User: The target is a GNAT family acetyltransferase from Parabasalia, and the binder is a nanobody.

Target sequence: MKNHTNIYLSKSLYFQCQIGWTIFLVIIMPISLRRAKIDDFIQLQNANLHCLAENYHMWFWLYHYLLTPQGAHVAVDKNSKILGYVLGKMDDEGRKSKPPVPLHGAITSVAVFTSYRKLGLATKLLSYTHKTLRECYKAEFVNLHVRETNRAGHFLYQRTLGYKFNKLDEKYYADGENAWSLRYTYPECDTSHQPKS

Starting nanobody: QWQLVESGGGLVQAGGSLRLSCTASGFTRSPDLMGWYRQTAGNEREWVAFITRKDKTVYADSVKGRFTISRDNAKNTVYLQMNSLKPEDTAVYYCATFLLDRRNPNRGSLYWGQGTPVTVSS

Backbone model:
């Protein structure tokens, strides 16, 4: 089943006149958020050299898509050009830990290409993926890892999306940088505000 | 150390069938994804079909309905049943396997077989 959401984004441009008046142009770009398709991975592979911080392979995206297809989404323009993506999955590893971790999702990759940043696409992609992981797979929370030095990522996840710090994973990245493990808890699964009985 | 051993290629008449197989050995664990690419002379390899350890499958549009991928996890073997073959299916068929990095699931390694030629005559 296809889920398809049309989003109209505006990008404001300013021109400052010498007399102190600012001319304001609003550019409306029709952008659609939809579930990823197999053919999107070809487009993502071709774009990989331009914006992705990690060396991702088409096989990585294909593997996770095949396991959790409703966890993968793209933002596309009118010509089906990919402007950003999110790759979410359900995490099986926590079920084998002692004690067992509740059923949860993970965000394995999210990116918005440079020309389209500051339009709120990452927030929209992540929010939609949180929704589908809950509705389709009954996730109780979603985790992810972010580079300790990635200030924009920390703001997005923690301030904008409400992720909470979970733990420090030392030398998580291949270059030796630490990661923060962050957790988004769905409001209906958040026990921190339960009334005392 | 690791090996991918392909078999089942050959010459076949249009409309005929072939069954390719590929056995993975020498890996520390069962591959997360196994499948097939094909390559015609002068062109890049193109994907054909893939299958996960949990039997989730995907097919290229050009082969849907004609090809079936399956795997035997106990033998680490993947099969490609190719029916209703057309001359445009003529290519060298490569087995591929993909293993996620156990420490970093955002990474993985891709391994290729040597290829098995398939020729479909008119």
């Amino acid at each position: 089943m296809k889920n398809h959401t049309n989003i109209y984004l505006s990008k404001s441009l300013y021109f400052q006149c010498q007399i102190g008046w600012t001319i304001f142009l609003v550019i409306i770009m029709p952008i659609s958020l939809r579930r990823a398709k197999i053919d999107d991975f070809i487009q993502l592979q071709n774009a990989n050299l331009h914006c992705l911080a990690e060396n991702y392979h088409m096989w990585f995206w294909l593997y996770h898509y095949l396991l959790t297809p409703q966890g993968a989404h793209v933002a596309v323009d009118k010509n089906s050009k990919i402007l950003g993506y999110v790759l979410g999955k359900m995490d099986d590893e926590g079920r084998k830990s002692k004690p067992p971790v509740p059923l949860h999702g993970a965000i394995t990759s999210v990116a918005v290409f440079t020309s389209y940043r500051k339009l709120g696409l990452a927030t929209k992609l992540l929010s939609y993926t949180h929704k589908t992981l809950r509705e389709c797979y009954k996730a109780e929370f979603v985790n992810l890892h972010v580079r300790e030095t990635n200030r924009a990522g920390h703001f997005l996840y923690q301030r904008t999306l409400g992720y909470k710090f979970n733990k420090l994973d030392e030398k998580y990245y291949a270059d030796g940088e630490n990661a923060w493990s962050l957790r988004y808890t769905y409001p209906e699964c958040d026990t921190s505000h339960q009334p005392k009985s | 150390q690791w090996q991918l051993v392909e078999s089942g290629g050959g010459l076949v008449q249009a409309g005929g069938s072939l069954r390719l197989s590929c056995t993975a050995s020498g890996f520390t664990r069962s591959p997360d994804l196994m499948g097939w690419y094909r390559q015609t002379a002068g062109n890049e390899r193109e994907w054909v079909a893939f299958i996960t350890r949990k039997d989730k499958t995907v097919y290229a549009d050009s082969v849907k309905g004609r090809f079936t991928i399956s795997r035997d996890n106990a033998k680490n073997t993947v099969y490609l049943q190719m029916n209703s073959l057309k001359p445009e299916d003529t290519a060298v068929y490569y087995c591929a396997t993909f293993l996620l990095d156990r420490r970093n699931p955002n990474r993985g390694s891709l391994y290729w077989g040597q290829g098995t030629p398939v020729t479909v005559s008119s």

Where does the nanobody sit?

Expert: It covers a largely hydrophobic, helical patch formed by target I38, W59, F60, L62, Y63 and L66. Numbering is sequential along each chain, with no antibody scheme. Every structure and binding effect described here is a computational prediction, not a measurement. Each trial modifies the working design, meaning the best one so far.

User: What happens with T52->L, K54->E and R102->P in the nanobody?

Expert: T52 in CDR2 rests against target L66, while K54 and R102 have no lasting contacts. The predicted effect is positive, and all three substitutions enter the working design. L52 reaches target Y63, L66 and L67, whereas E54 and P102 find no steady partner. A larger nonpolar side chain plausibly covers this helix better, though the trial does not isolate it.

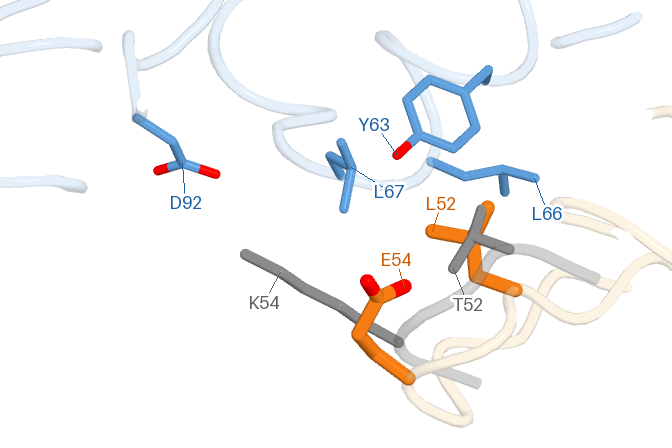
T52->L and K54->E near target Y63, L66, L67 and D92, with old side chains gray, new ones orange and target residues blue. Only one of the repeated predictions is pictured each time, with dashes for its possible hydrogen bonds; the text follows the consensus of the predictions, so the two can differ.

User: How about L52->T, K56->R and N106->H?

Expert: L52 lies against target Y63, L66 and L67. K56 only brushes those leucines, and N106 in CDR3 grazes target Y56 and F60. The modelled interaction gets weaker. T52 keeps only L66, which R56 also meets, while H106 contacts Y56 and binder L100 picks up F60. These additions probably fail to replace leucine's hydrophobic coverage.

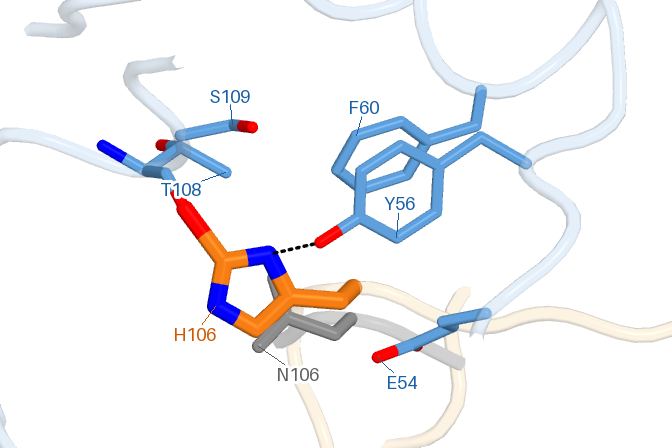
N106->H beside target Y56, F60 and T108.

User: And F50->E, K56->H and F98->M?

Expert: F50 presses on target W59 and L62, F98 also meets W59, and K56 skims target L66 and L67. This variant is far inferior by the score. Its placement is uncertain, so no new contacts can be assigned. Putting a charged glutamate against a nonpolar surface is one likely cost.

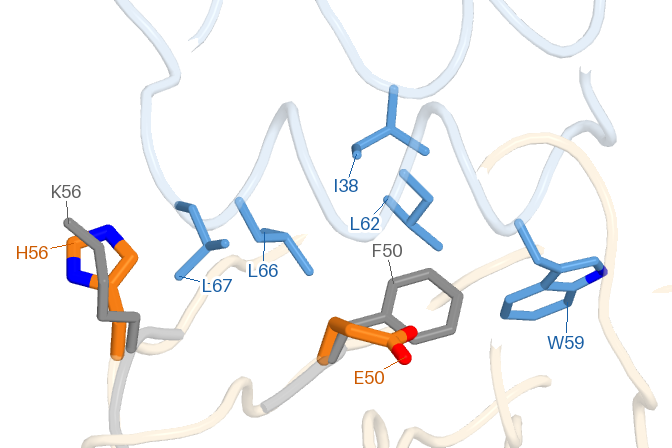
F50->E and K56->H with target W59, L62, L66 and L67.

User: What do V58->Y, P105->F and R107->L do?

Expert: V58 sits against target I38 and L66, P105 lightly touches target F60, and R107 has no steady partner in the working design. The predicted effect is strongly negative, and no reliable arrangement emerges. Two new aromatic rings may need more room than the interface offers, despite their hydrophobic character.

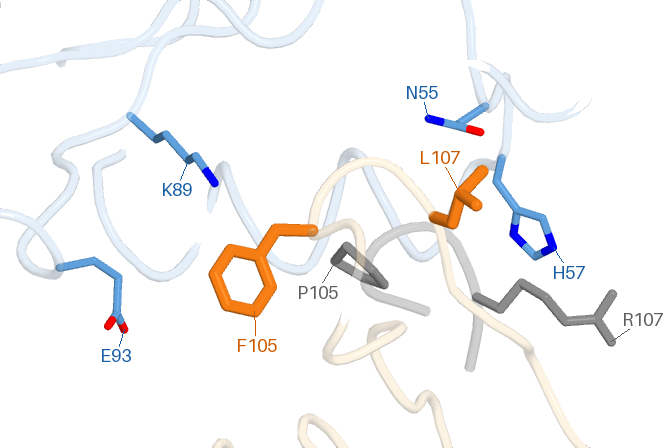
P105->F and R107->L near target N55, H57, K89 and E93.

User: What about L33->F, K56->Y and L110->P?

Expert: L33 in CDR1 contacts target W59, L62 and L66. K56 brushes target L66 and L67, and L110 leans on W59. The modelled interaction gets much weaker. With no dependable structure, the cause is conjecture: phenylalanine could crowd the helix, or proline could distort the base of CDR3.

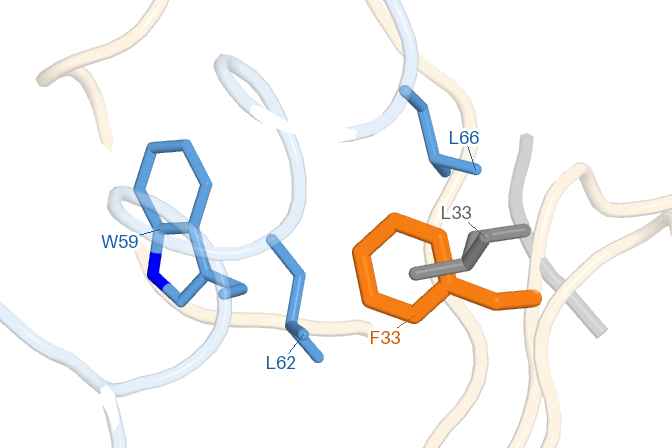
L33->F beside target W59, L62 and L66.

User: Suppose the substitutions are L33->Q, L52->D and R107->T.

Expert: Between them, the two leucines cover target W59, L62, Y63, L66 and L67, while R107 makes no regular contact. By the score, the result is far inferior, and the nanobody cannot be placed reliably. Glutamine and aspartate are costly to remove from water, and this patch probably offers few polar partners in return.

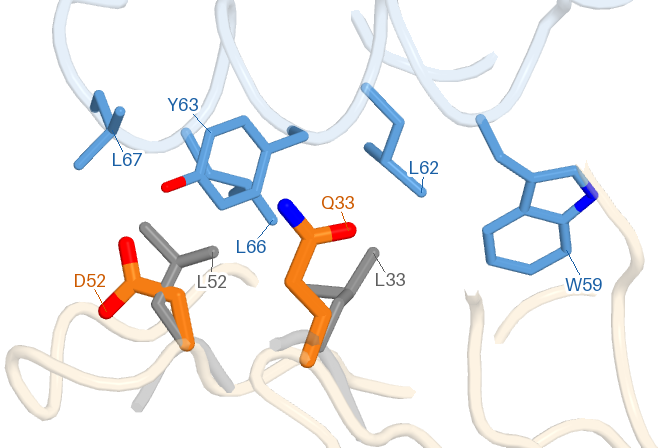
L33->Q and L52->D with target W59, L62, Y63, L66 and L67.

User: How do L52->T, D55->G and K56->R fare?

Expert: L52 spans target Y63, L66 and L67, K56 grazes the latter two, and D55 has no steady contact. Their predicted effect is negative. T52 retains Y63 and L66, R56 takes over L67, and G55 stays unengaged. The same target residues are touched, but probably less snugly than by leucine. Glycine may also loosen the loop.

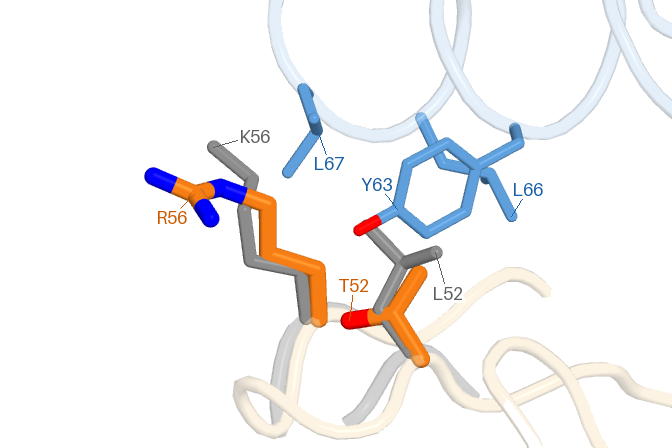
L52->T and K56->R beside target Y63, L66 and L67.

User: And L52->T paired with K56->S?

Expert: Again L52 covers target Y63, L66 and L67, with K56 at the fringe of those leucines. The pair is inferior by the score, and its contacts are uncertain. Each return to threonine has cost something, whatever accompanies it, which suggests that leucine itself matters at binder position 52.

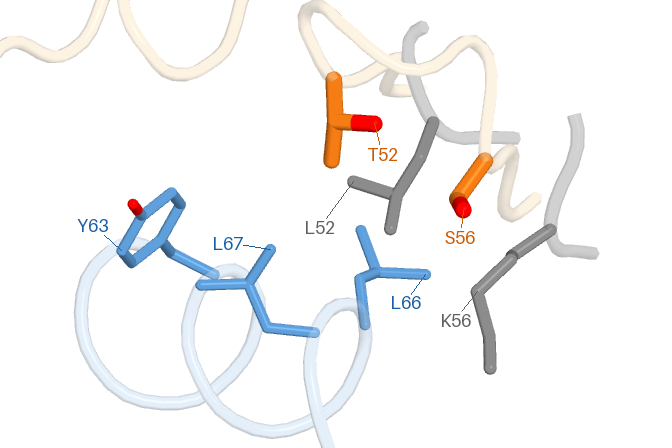
L52->T and K56->S beside target Y63, L66 and L67.

User: What comes of L52->I, K56->S and N106->P?

Expert: L52 holds target Y63, L66 and L67, K56 skims the two leucines, and N106 just reaches target Y56 and F60. The modelled interaction gets weaker. I52 keeps leucine's partners, S56 meets L66, and P106 rests on Y56 and F60. However, the nanobody shifts, separating its L33 from target L62 and breaking a hydrogen bond from its W47 to target D39. Those distant losses may outweigh the local gains.

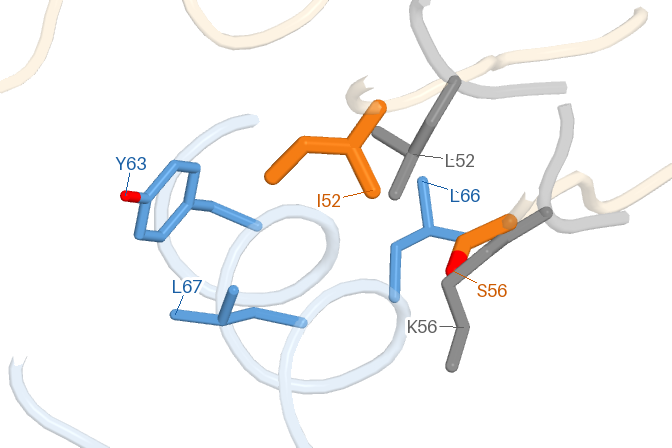
L52->I and K56->S with target Y63, L66 and L67.

User: What about F98->D with N106->T?

Expert: F98 lies against target W59, and N106 has only glancing contact with target Y56 and F60. Here the predicted effect is strongly negative, leaving no trustworthy placement. Aspartate probably suits the broad tryptophan ring poorly, although threonine's share cannot be separated out.

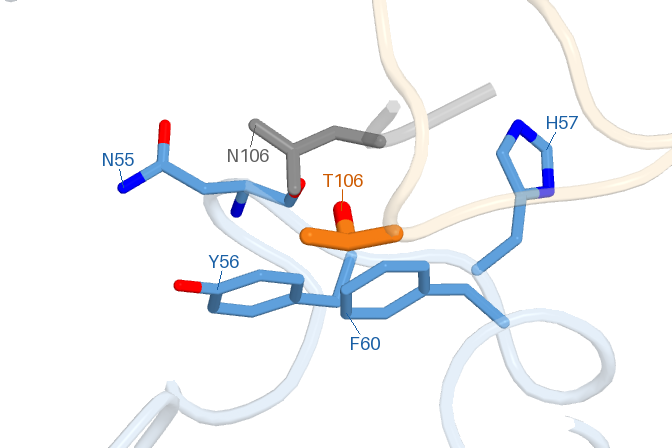
N106->T near target N55, Y56, H57 and F60.

User: And L33->T, F98->Y and L110->Y?

Expert: All three original residues touch target W59, and L33 also reaches target L62 and L66. The variant comes out far inferior by the score, with its position unresolved. Threonine offers less nonpolar surface, while the tyrosines add bulk and hydroxyl groups, so the fit around W59 may be disrupted.

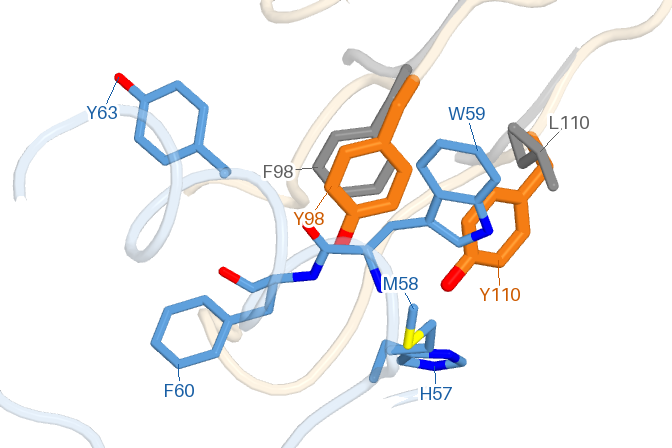
L110->Y and F98->Y with target M58, W59, F60 and Y63.

User: How about L52->F, V58->I and F98->Y?

Expert: On the target, L52 contacts Y63, L66 and L67, V58 contacts I38 and L66, and F98 contacts W59. The modelled interaction becomes much weaker, and the new contacts cannot be read reliably. Each substitution enlarges a side chain already touching the target, so crowding is a reasonable guess.

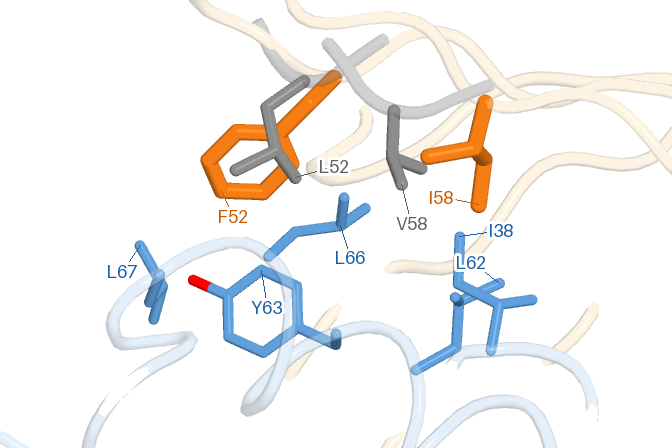
L52->F and V58->I near target I38, L62, Y63, L66 and L67.

User: What happens with F98->I and N106->Q?

Expert: F98 rests on target W59, while N106 grazes target Y56 and F60. The predicted effect is strongly positive, and both substitutions join the working design. I98 keeps W59, and Q106 lies against target F60 and T108, hydrogen bonding to the T108 backbone.

The nanobody also shifts. Its W47 gains target M58 and L62, and its K56 settles on target L66, while its D32 loses target Y63 and its L33 loses W59 and L62. Glutamine's extra reach may enable the hydrogen bond, and the smaller isoleucine may allow the repositioning, but neither can be credited alone.

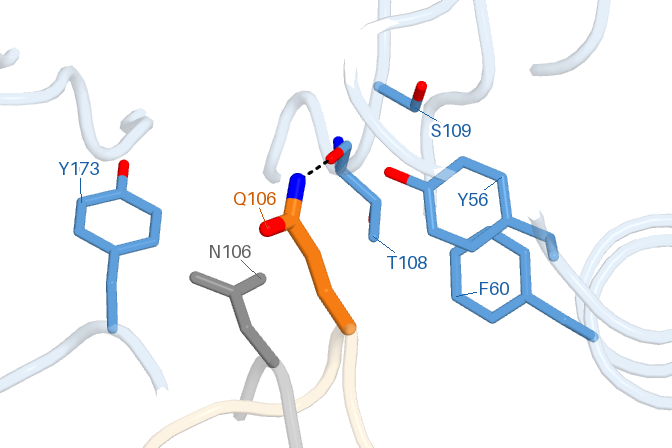
N106->Q beside target Y56, F60, T108, S109 and Y173.

User: What do L52->E and L100->V do?

Expert: L52 still covers target Y63, L66 and L67, and L100 touches target W59 and Y63. The pair is inferior by the score. V100 keeps both partners, but E52 retains only L66. Binder K56 gains a hydrogen bond to the L67 backbone, and binder P105 meets target T108. Meanwhile, binder Q106 stops resting against T108, and binder R103 loses its hydrogen bond to the target E170 backbone. A charge on the hydrophobic helix and a disturbed CDR3 could both contribute.

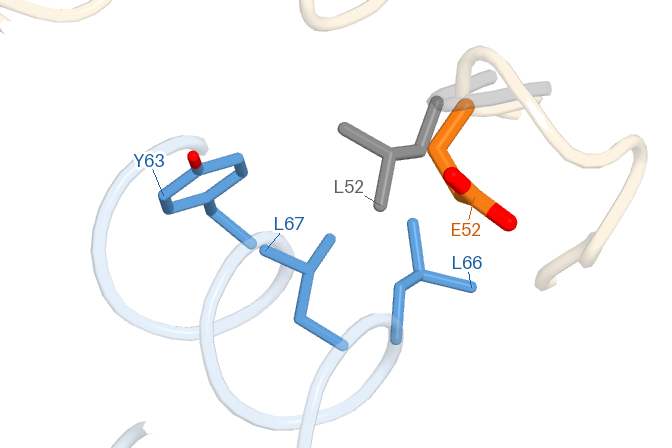
L52->E with target Y63, L66 and L67.

User: And L33->M, K56->F and V58->M?

Expert: L33 now touches target Y63, K56 touches target L66, and V58 nestles among target I38, L62, Y65 and L66. A large negative effect is predicted, without a dependable structure. Valine's surroundings may be too tight for methionine, though either accompanying substitution could be responsible.

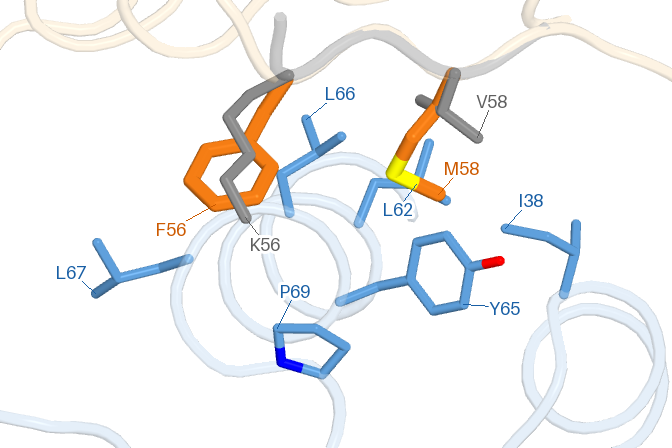
V58->M and K56->F near target I38, L62, Y65, L66 and L67.

User: What about K56->P and R103->Q?

Expert: K56 leans on target L66, and R103 hydrogen bonds to the backbone of target E170. The modelled interaction gets much weaker. P56 still touches L66, but Q103 has no steady partner. The nanobody moves, its Q106 gaining target Y56 and its N104 losing a hydrogen bond to target Y172. The shorter glutamine may release CDR3 from this target loop, and proline may also reshape CDR2.

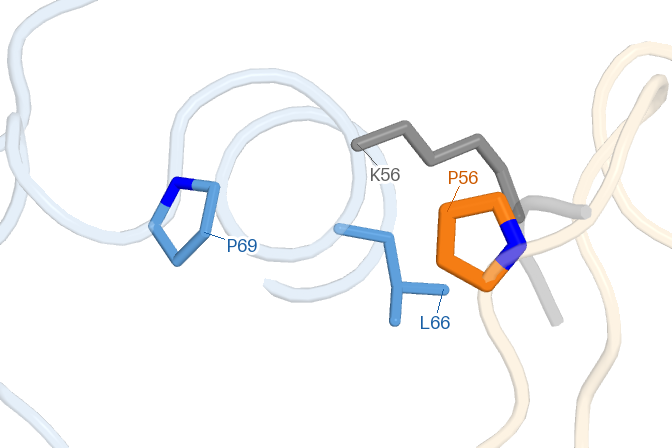
K56->P beside target L66 and P69.

User: Which design is best overall?

Expert: The one carrying T52->L, K54->E, F98->I, R102->P and N106->Q. It is far superior to the start by the score, and its interface is predicted with confidence.

Final nanobody: QWQLVESGGGLVQAGGSLRLSCTASGFTRSPDLMGWYRQTAGNEREWVAFILREDKTVYADSVKGRFTISRDNAKNTVYLQMNSLKPEDTAVYYCATILLDPRNPQRGSLYWGQGTPVTVSS

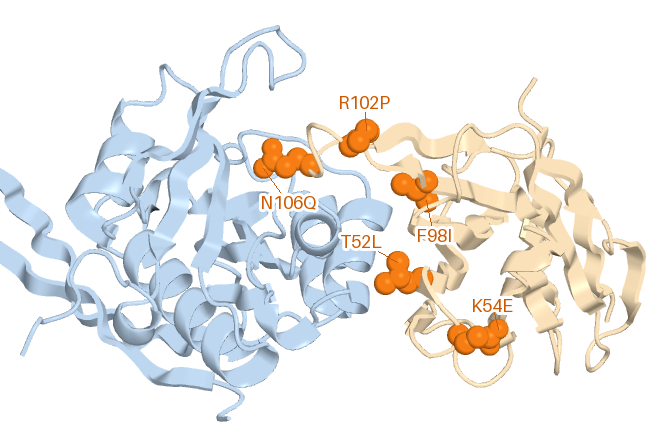
The whole final complex, with the target pale blue, the binder pale orange and side chains that differ from the start as orange spheres.

User: What does this target want from a binder?

Expert: The predictions favor nonpolar side chains of fitting size over the helical patch. Leucine at binder position 52, against target Y63, L66 and L67, has the most support. Binder F50, I98 and L100 surround target W59, binder L33 meets Y63, and aromatic W47 and compact V58 on the binder cover target I38 and L62.

Beyond that patch, they favor polar CDR3 residues able to hydrogen bond: Q106 to the target T108 backbone, R103 to the target E170 backbone, and N104 to target Y172.

They disfavor variants with acidic residues at binder positions 50, 52 or 98, extra bulk at 33, 52, 58 or 98, or the loss of R103. Because substitutions come in groups throughout, each of these preferences remains an inference.